# Design review: a minibinder against a putative Sordariomycetes dioxygenase

The target is a putative glyoxalase bleomycin resistance protein dioxygenase from Sordariomycetes.

Target sequence: MATDASIEKVLSPAALAHVVLQTSQYEPMVAFHKAFLGAHATFENASLSFLTYDEEHHRVAILQVPSTKTKDPVSASMAHMAFSFNSLKDLLQAYLQREARGIAPIWTFNHGPTTSMYYQDPDGNKTETQVDNFETVD

Starting minibinder: LEREVLETVERVEEAIEERGYDVDPNIREYLNVIRDAAGFLKEAKLEKDKLLFIDTIMTLLEDLEEAIEEFEASQ

Here is the predicted structure of the unmutated complex.
């Protein structure tokens, strides 16, 4: 017979589909996230942009809401989003490509097997790119 | 500082090869990643980029030392 369904954990989702960033700075926010992620829009109009670097999925959406206030750094919020690269080589190449576009990290961090670079978008949201230096099969 | 770091990478690679430690897959992967970072350091033009790549290489060299100690302990 089946197990008692009242004590089974809730089924987990298959994936994080996307994140939506609400902003009053639509054009700079779209431009930043396109450059930062090497992304393109799968849908875009004057108030909404769906950005991806994977043609089958959305990753980041930018939503224009003109009444959006500037970020308050001492209010509760999502602390940062993090994106992984497959290798240190790719992470360092993206760092140089971002720098060439005027996008520089606010922090860089090497700790144990991890290299992380933190950036800030025009609204002050923190975004991270990272690699675990030794994501071996074992 | 850059020259000293790159010379250190070369000496470490040579020492590992002479001792045959690169048969260990973890040690081999550290060497590959360090070599990639050294390539970025050699091509860097901006001082801030050089300092970032130096910090990356030095951290990896510390991790490699730990991997070598673990390999030696397993022999």
């Amino acid at each position: 017979m089946a197990t008692d369904a009242s004590i089974e954990k809730v089924l987990s989702p298959a994936a994080l589909a996307h994140v939506v960033l609400q902003t009053s700075q639509y054009e700079p926010m779209v431009a930043f996230h396109k450059a930062f992620l090497g992304a393109h829009a799968t849908f875009e109009n004057a108030s909404l942009s769906f950005l991806t670097y994977d043609e089958e999925h959305h990753r980041v959406a930018i939503l224009q809401v003109p009444s959006t206030k500037t970020k308050d750094p001492v209010s509760a919020s999502m602390a940062h989003m993090a994106f992984s690269f497959n290798s240190l080589k790719d992470l360092l190449q993206a760092y140089l490509q971002r720098e060439a576009r005027g996008i520089a990290p606010i922090w860089t961090f090497n700790h144990g097997p991890t290299t992380s670079m933190y950036y800030q978008d025009p609204d002050g949201n923190k975004t991270e790119t990272q690699v675990d230096n030794f994501e071996t099969v074992d | 500082l850059e020259r000293e770091v790159l010379e250190t990478v070369e000496r470490v690679e040579e020492a590992i090869e002479e001792r045959g430690y690169d048969v260990d897959p973890n040690i081999r992967e550290y060497l590959n990643v360090i070599r990639d970072a050294a390539g970025f350091l050699k091509e860097a033009k901006l001082e801030k980029d050089k300092l970032l790549f130096i910090d990356t290489i030095m951290t990896l060299l510390e991790d490699l030392e730990e991997a070598i100690e673990e390999f030696e302990a397993s022999q």

None of these binders has been made or assayed; all structures and binding effects are predictions.

## Binder helix 2 and the target helix

The first variant combines p.Glu29Gln and p.Phe40Lys, and the takeaway is that predicted binding deteriorates sharply. In the starting design, binder Glu29 rests on target Phe134, while binder Phe40 lies against Lys89, Leu92, Gln93 and Leu96 of a target helix. The variant cannot be placed reliably on the target, so its contacts are unknown. Trading an aromatic ring for a positive charge beside leucines and a lysine is a plausible cause, though the two mutations are not separated.

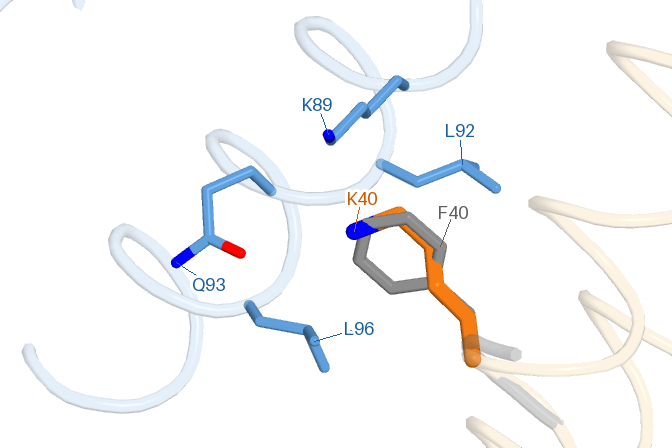
The p.Phe40Lys site, with the variant laid onto the earlier pose, shows the old side chain in gray, the new in orange, and target Lys89, Leu92, Gln93 and Leu96 in blue. Only one of the repeated predictions is pictured each time, with dashes for its possible hydrogen bonds; only those that persist from model to model count as bonds in the text.

Introducing p.Val33Glu with p.Phe40Tyr is expected to lower binding greatly. Binder Val33 originally touches target Leu88 and Phe134, nonpolar company that would probably suit a carboxylate poorly. Again no dependable binding geometry emerges, and the starting design stays.

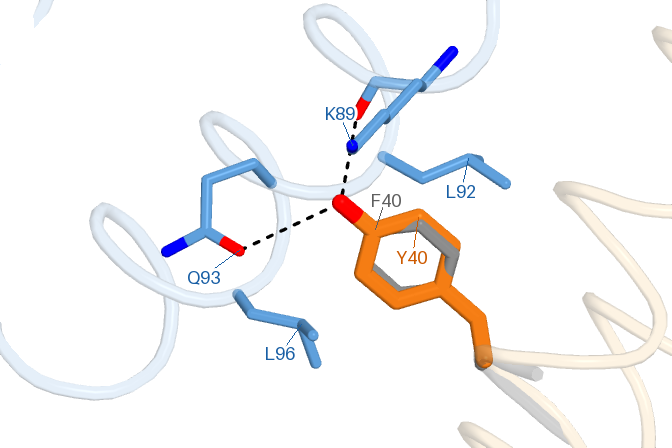
Binder mutation p.Phe40Tyr is shown beside target Lys89, Leu92, Gln93 and Leu96.

## Around target Leu88

By the model's reckoning, the p.Thr56Ile variant is a stronger binder than the starting design. On binder helix 3, Thr56 contacts target Leu88 and hydrogen-bonds to target Asn110. Isoleucine gives up that bond and only grazes target Leu88, Leu92, Asn110 and Thr115. Such light contacts do not fully explain the gain, although a nonpolar side chain may be easier to bury near the leucines. The mutation is carried forward.

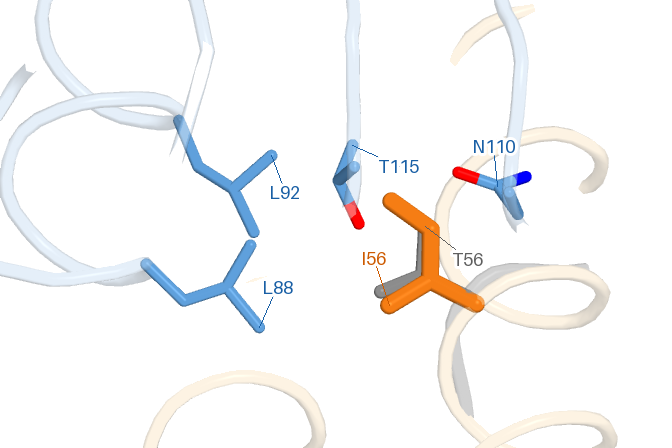
Binder mutation p.Thr56Ile sits among target Leu88, Leu92, Asn110 and Thr115.

The binder with p.Val33Asn and p.Asp63Asn is predicted to bind more avidly than the best design so far. On helix 2, binder Asn33 keeps the contact with target Leu88 but loses target Phe134. On helix 3, binder Asn63 settles against target Gly112, whereas the aspartate only brushes Gly112 and Pro113. A neutral amide may approach this loop more easily than a charged group, but either mutation could be responsible. Both are kept.

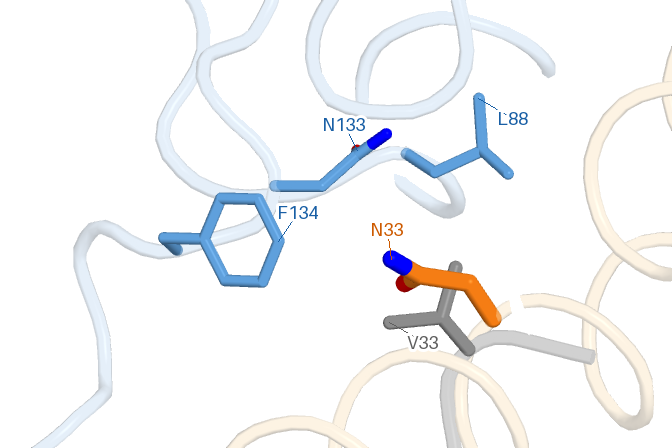
Binder mutation p.Val33Asn is shown with target Leu88, Asn133 and Phe134.

The mutation p.Asn33His weakens predicted binding. Both side chains lie against target Leu88, so the contacts offer no explanation. The larger, more rigid ring may fit less comfortably, and the binder retains Asn33.

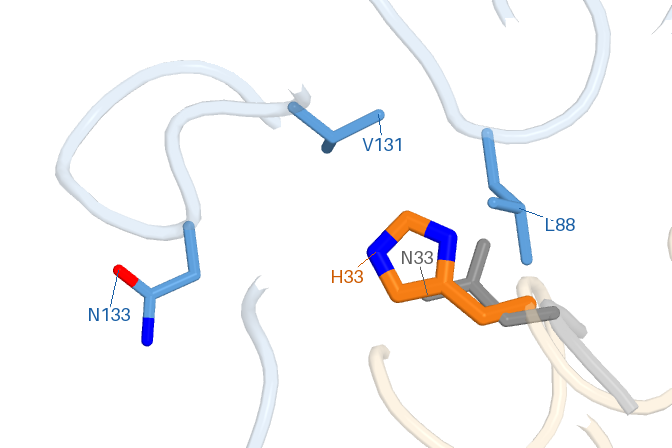
Binder mutation p.Asn33His appears with target Leu88, Val131 and Asn133.

## The target helix from Lys89 to Glu99 and its surroundings

Relative to the best design so far, p.Asp36Tyr makes the design a much poorer binder in the prediction. Binder Asp36, on helix 2, leans on target Lys89, and tyrosine does the same. No salt bridge is modelled for the aspartate, but its negative charge may still be useful near the lysine. Asp36 stays.

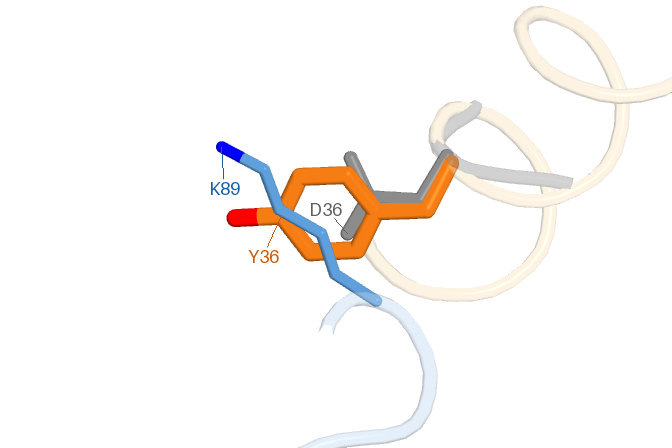
Binder mutation p.Asp36Tyr is shown next to target Lys89.

For p.Tyr30Trp with p.Phe53Ile, the takeaway is a steep fall in predicted binding. On helix 2, binder Trp30 keeps the tyrosine's contact with target Phe134 and adds target Pro113 and Asn133. On helix 3, binder Phe53 nestles against target Leu92, Tyr95 and Leu96, whereas Ile53 makes no lasting contact. Binder Asp49 also picks up target Leu96. Losing the ring from that hydrophobic patch probably outweighs the additions, although the tryptophan could be harmful too. Neither is kept.

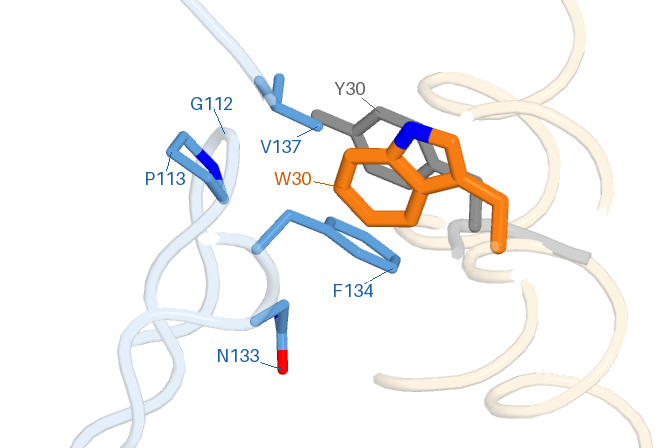
Binder mutation p.Tyr30Trp appears with target Gly112, Pro113, Asn133, Phe134 and Val137.

Introducing p.Asp49Val is predicted to lower binding. Binder Asp49, on helix 3, touches and hydrogen-bonds to target Tyr95, but also sits near the negative charge of target Glu99. Valine removes that charge conflict and still touches Tyr95, without the hydrogen bond. The bond appears to be worth more than the repulsion costs, and Asp49 remains.

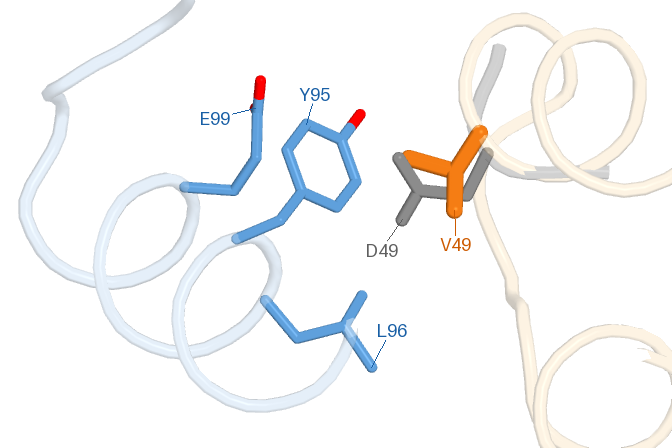
Binder mutation p.Asp49Val is shown with target Tyr95, Leu96 and Glu99.

As modelled, the variant with p.Phe40Tyr alone is a weaker binder than the best design so far. The ring still meets target Lys89, Leu92 and Leu96, and the tyrosine forms hydrogen bonds to target Gln93 and the Lys89 backbone. These bonds may not repay the cost of stripping water from a hydroxyl, and the binder keeps Phe40. The loss is milder than when paired with p.Val33Glu, which suggests the glutamate adds harm, although the backgrounds differ.

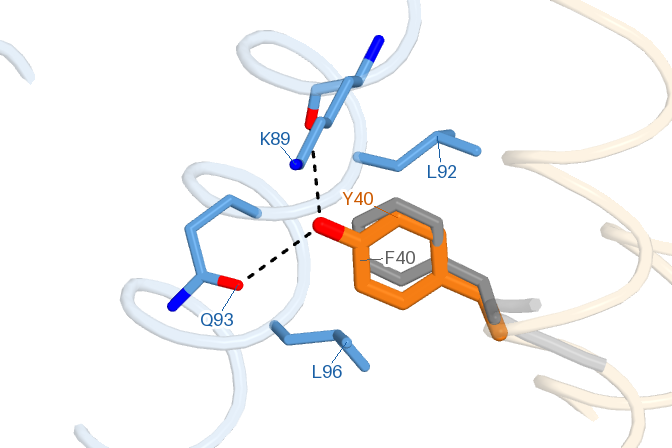
The single binder mutation p.Phe40Tyr is shown against target Lys89, Leu92, Gln93 and Leu96.

The binder with p.Asp36Gln is expected to bind far less avidly than the best design so far. Glutamine stays against target Lys89 and adds hydrogen bonds to the backbone of target Leu88 and Lys89. Like tyrosine here, it removes the negative charge, and neutral hydrogen bonds seem to be no substitute. It is dropped.

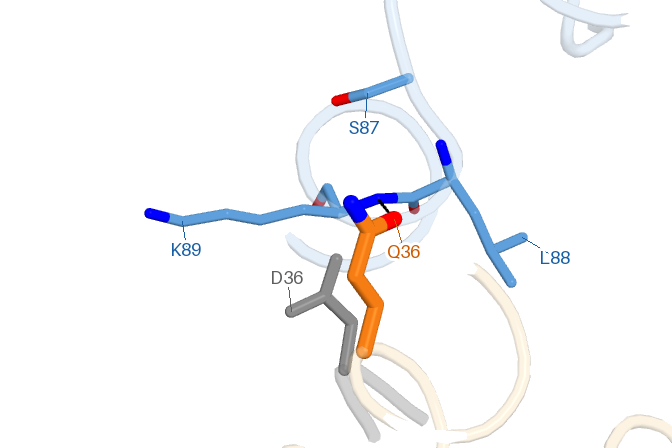
Binder mutation p.Asp36Gln appears beside target Ser87, Leu88 and Lys89.

## The target's Asn110 region and the adjoining helix

Together, p.Leu52Phe and p.Asp55Thr weaken computed binding. Both lie on helix 3. Binder Phe52 preserves the leucine's contacts with target Tyr95 and Thr108 and extends to target Met117. Binder Thr55 only skims target Asn110, to which Asp55 hydrogen-bonds. The lost bond or the bulkier ring could account for the decline, and neither mutation is retained.

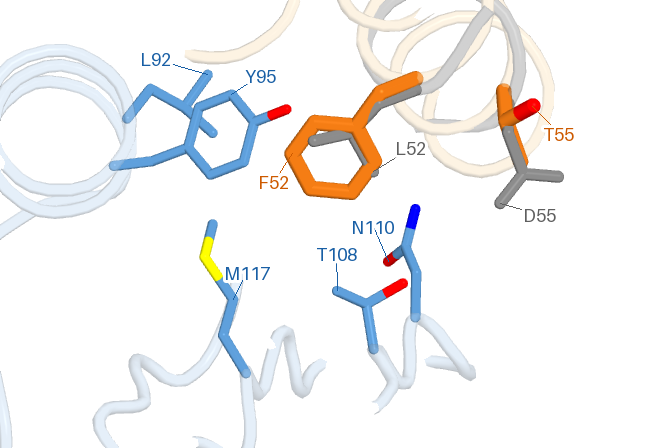
Binder mutations p.Leu52Phe and p.Asp55Thr are shown with target Leu92, Tyr95, Thr108, Asn110 and Met117.

Compared with the best design so far, p.Asp36Ile yields a poorer predicted binder. Isoleucine lies against target Lys89 as aspartate does, but cannot complement its charge, which fits the electrostatic reading of this position. The binder keeps Asp36.

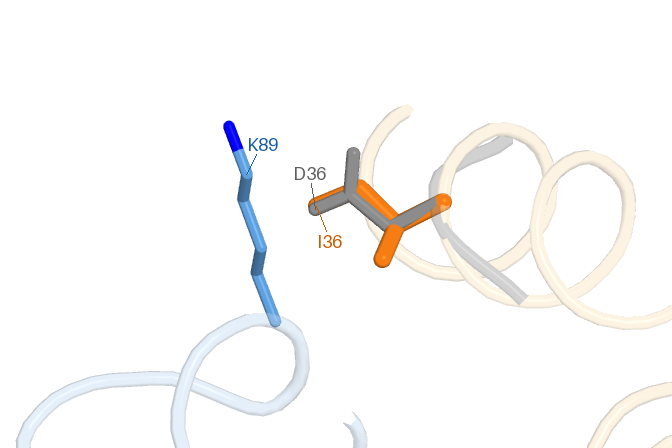
Binder mutation p.Asp36Ile is shown beside target Lys89.

The takeaway for p.Lys48Arg with p.Thr59Tyr is that predicted binding improves. On helix 3, binder Arg48 preserves the lysine's salt bridge to target Glu99 and also presses against that residue. Where binder Thr59 touches only target Asn110, Tyr59 also reaches target His111 and hydrogen-bonds to the backbone of target Gly112.

The contacts of helix 2 change as well. Binder Glu29 and Tyr30 now meet target Pro113, binder Asn33 hydrogen-bonds to the backbone of that proline, and Tyr30 leaves target Phe134. A closer fit around the loop and the broad guanidinium group of arginine may both contribute, and their shares cannot be separated. Both mutations are carried forward.

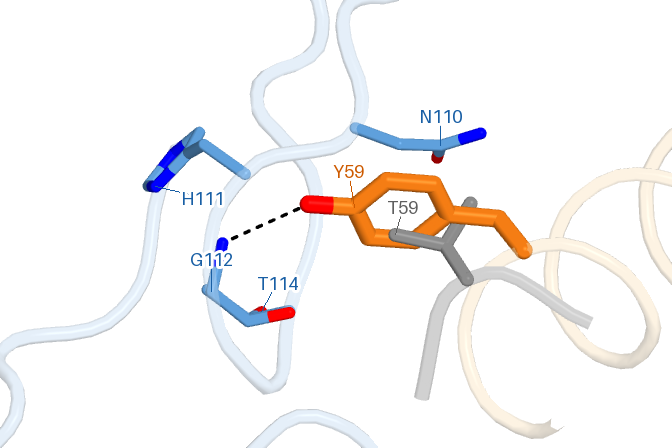
Binder mutation p.Thr59Tyr appears with target Asn110, His111, Gly112 and Thr114.

## Binder positions facing the target helix

Introducing p.Pro25Asn and p.Phe40Asp is predicted to lower binding severely. On helix 2, binder Pro25 touches target Asp138, whereas Asn25 has no stable partner. Binder Asp40 forms a salt bridge to target Lys89 and a hydrogen bond to target Gln93, keeping target Leu92 but losing Leu96. The result agrees with a preference for a nonpolar ring at position 40, though removing the proline may also matter. Both are discarded.

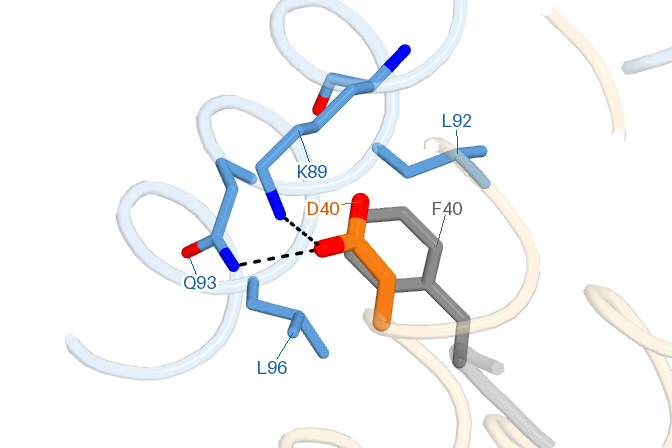
Binder mutation p.Phe40Asp is shown with target Lys89, Leu92, Gln93 and Leu96.

By the model's estimate, the p.Asp49Tyr variant is a weaker binder than the best design so far. Binder Tyr49 spreads across target Tyr95, Leu96 and Glu99 but, like valine, lacks the hydrogen bond to Tyr95. Broader contact apparently does not replace that bond, and Asp49 stays.

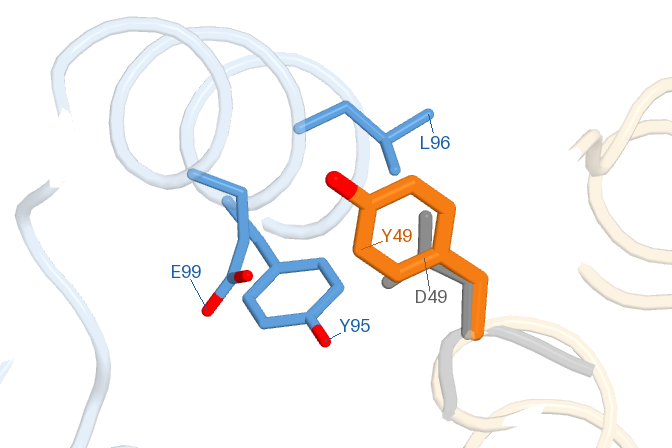
Binder mutation p.Asp49Tyr appears beside target Tyr95, Leu96 and Glu99.

The binder with p.Asp36Trp should, on the prediction, bind less avidly than the best design so far. Tryptophan contacts target Lys89, as aspartate does, and is not kept. Loss of charge is common to every replacement tried here, but the contacts do not explain why tryptophan and isoleucine cost less than tyrosine and glutamine.

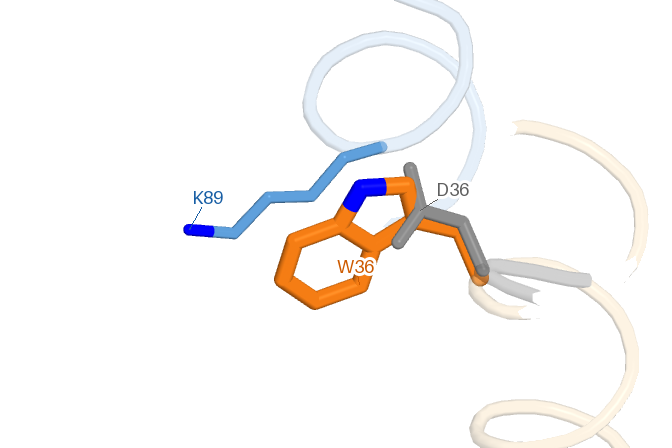
Binder mutation p.Asp36Trp is shown against target Lys89.

## The interface as a whole

The best design overall carries p.Val33Asn, p.Lys48Arg, p.Thr56Ile, p.Thr59Tyr and p.Asp63Asn. It is predicted to bind far better than the starting design, with a confidently modelled interface.

Final sequence: LEREVLETVERVEEAIEERGYDVDPNIREYLNNIRDAAGFLKEAKLERDKLLFIDIIMYLLENLEEAIEEFEASQ

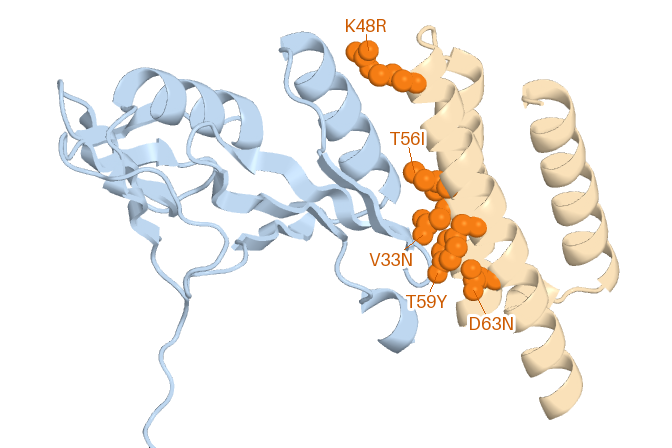
The final complex shows the target in pale blue and the binder in pale orange, with side chains that differ from the start as orange spheres.

The predictions favor nonpolar aromatic rings at binder positions 40 and 53, covering the target helix around Leu92 and Leu96. The evidence is firmer for Phe40, since Phe53 is changed only within a pair. Around this patch they favor binder Asp36 beside target Lys89, binder Asp49 bonded to target Tyr95, and a positive side chain at binder position 48 facing target Glu99. Binder Leu52 and Asp55, which reach target Thr108 and Asn110 respectively, fare better than the pair tried in their place.

At the target's Gly112 and Pro113 loop, the favored design bonds to the backbone through binder Tyr59 and Asn33, although each arrives with another mutation. Isoleucine is preferred to threonine at binder position 56, even though it makes no firm contact in the final model.

The changes to avoid are polar or charged groups at binder position 40, neutral replacements for Asp36, histidine at 33, and side chains at 49 that give up the hydrogen bond. Extra contacts alone are a poor guide on this target, since several variants gain them and still lose predicted binding.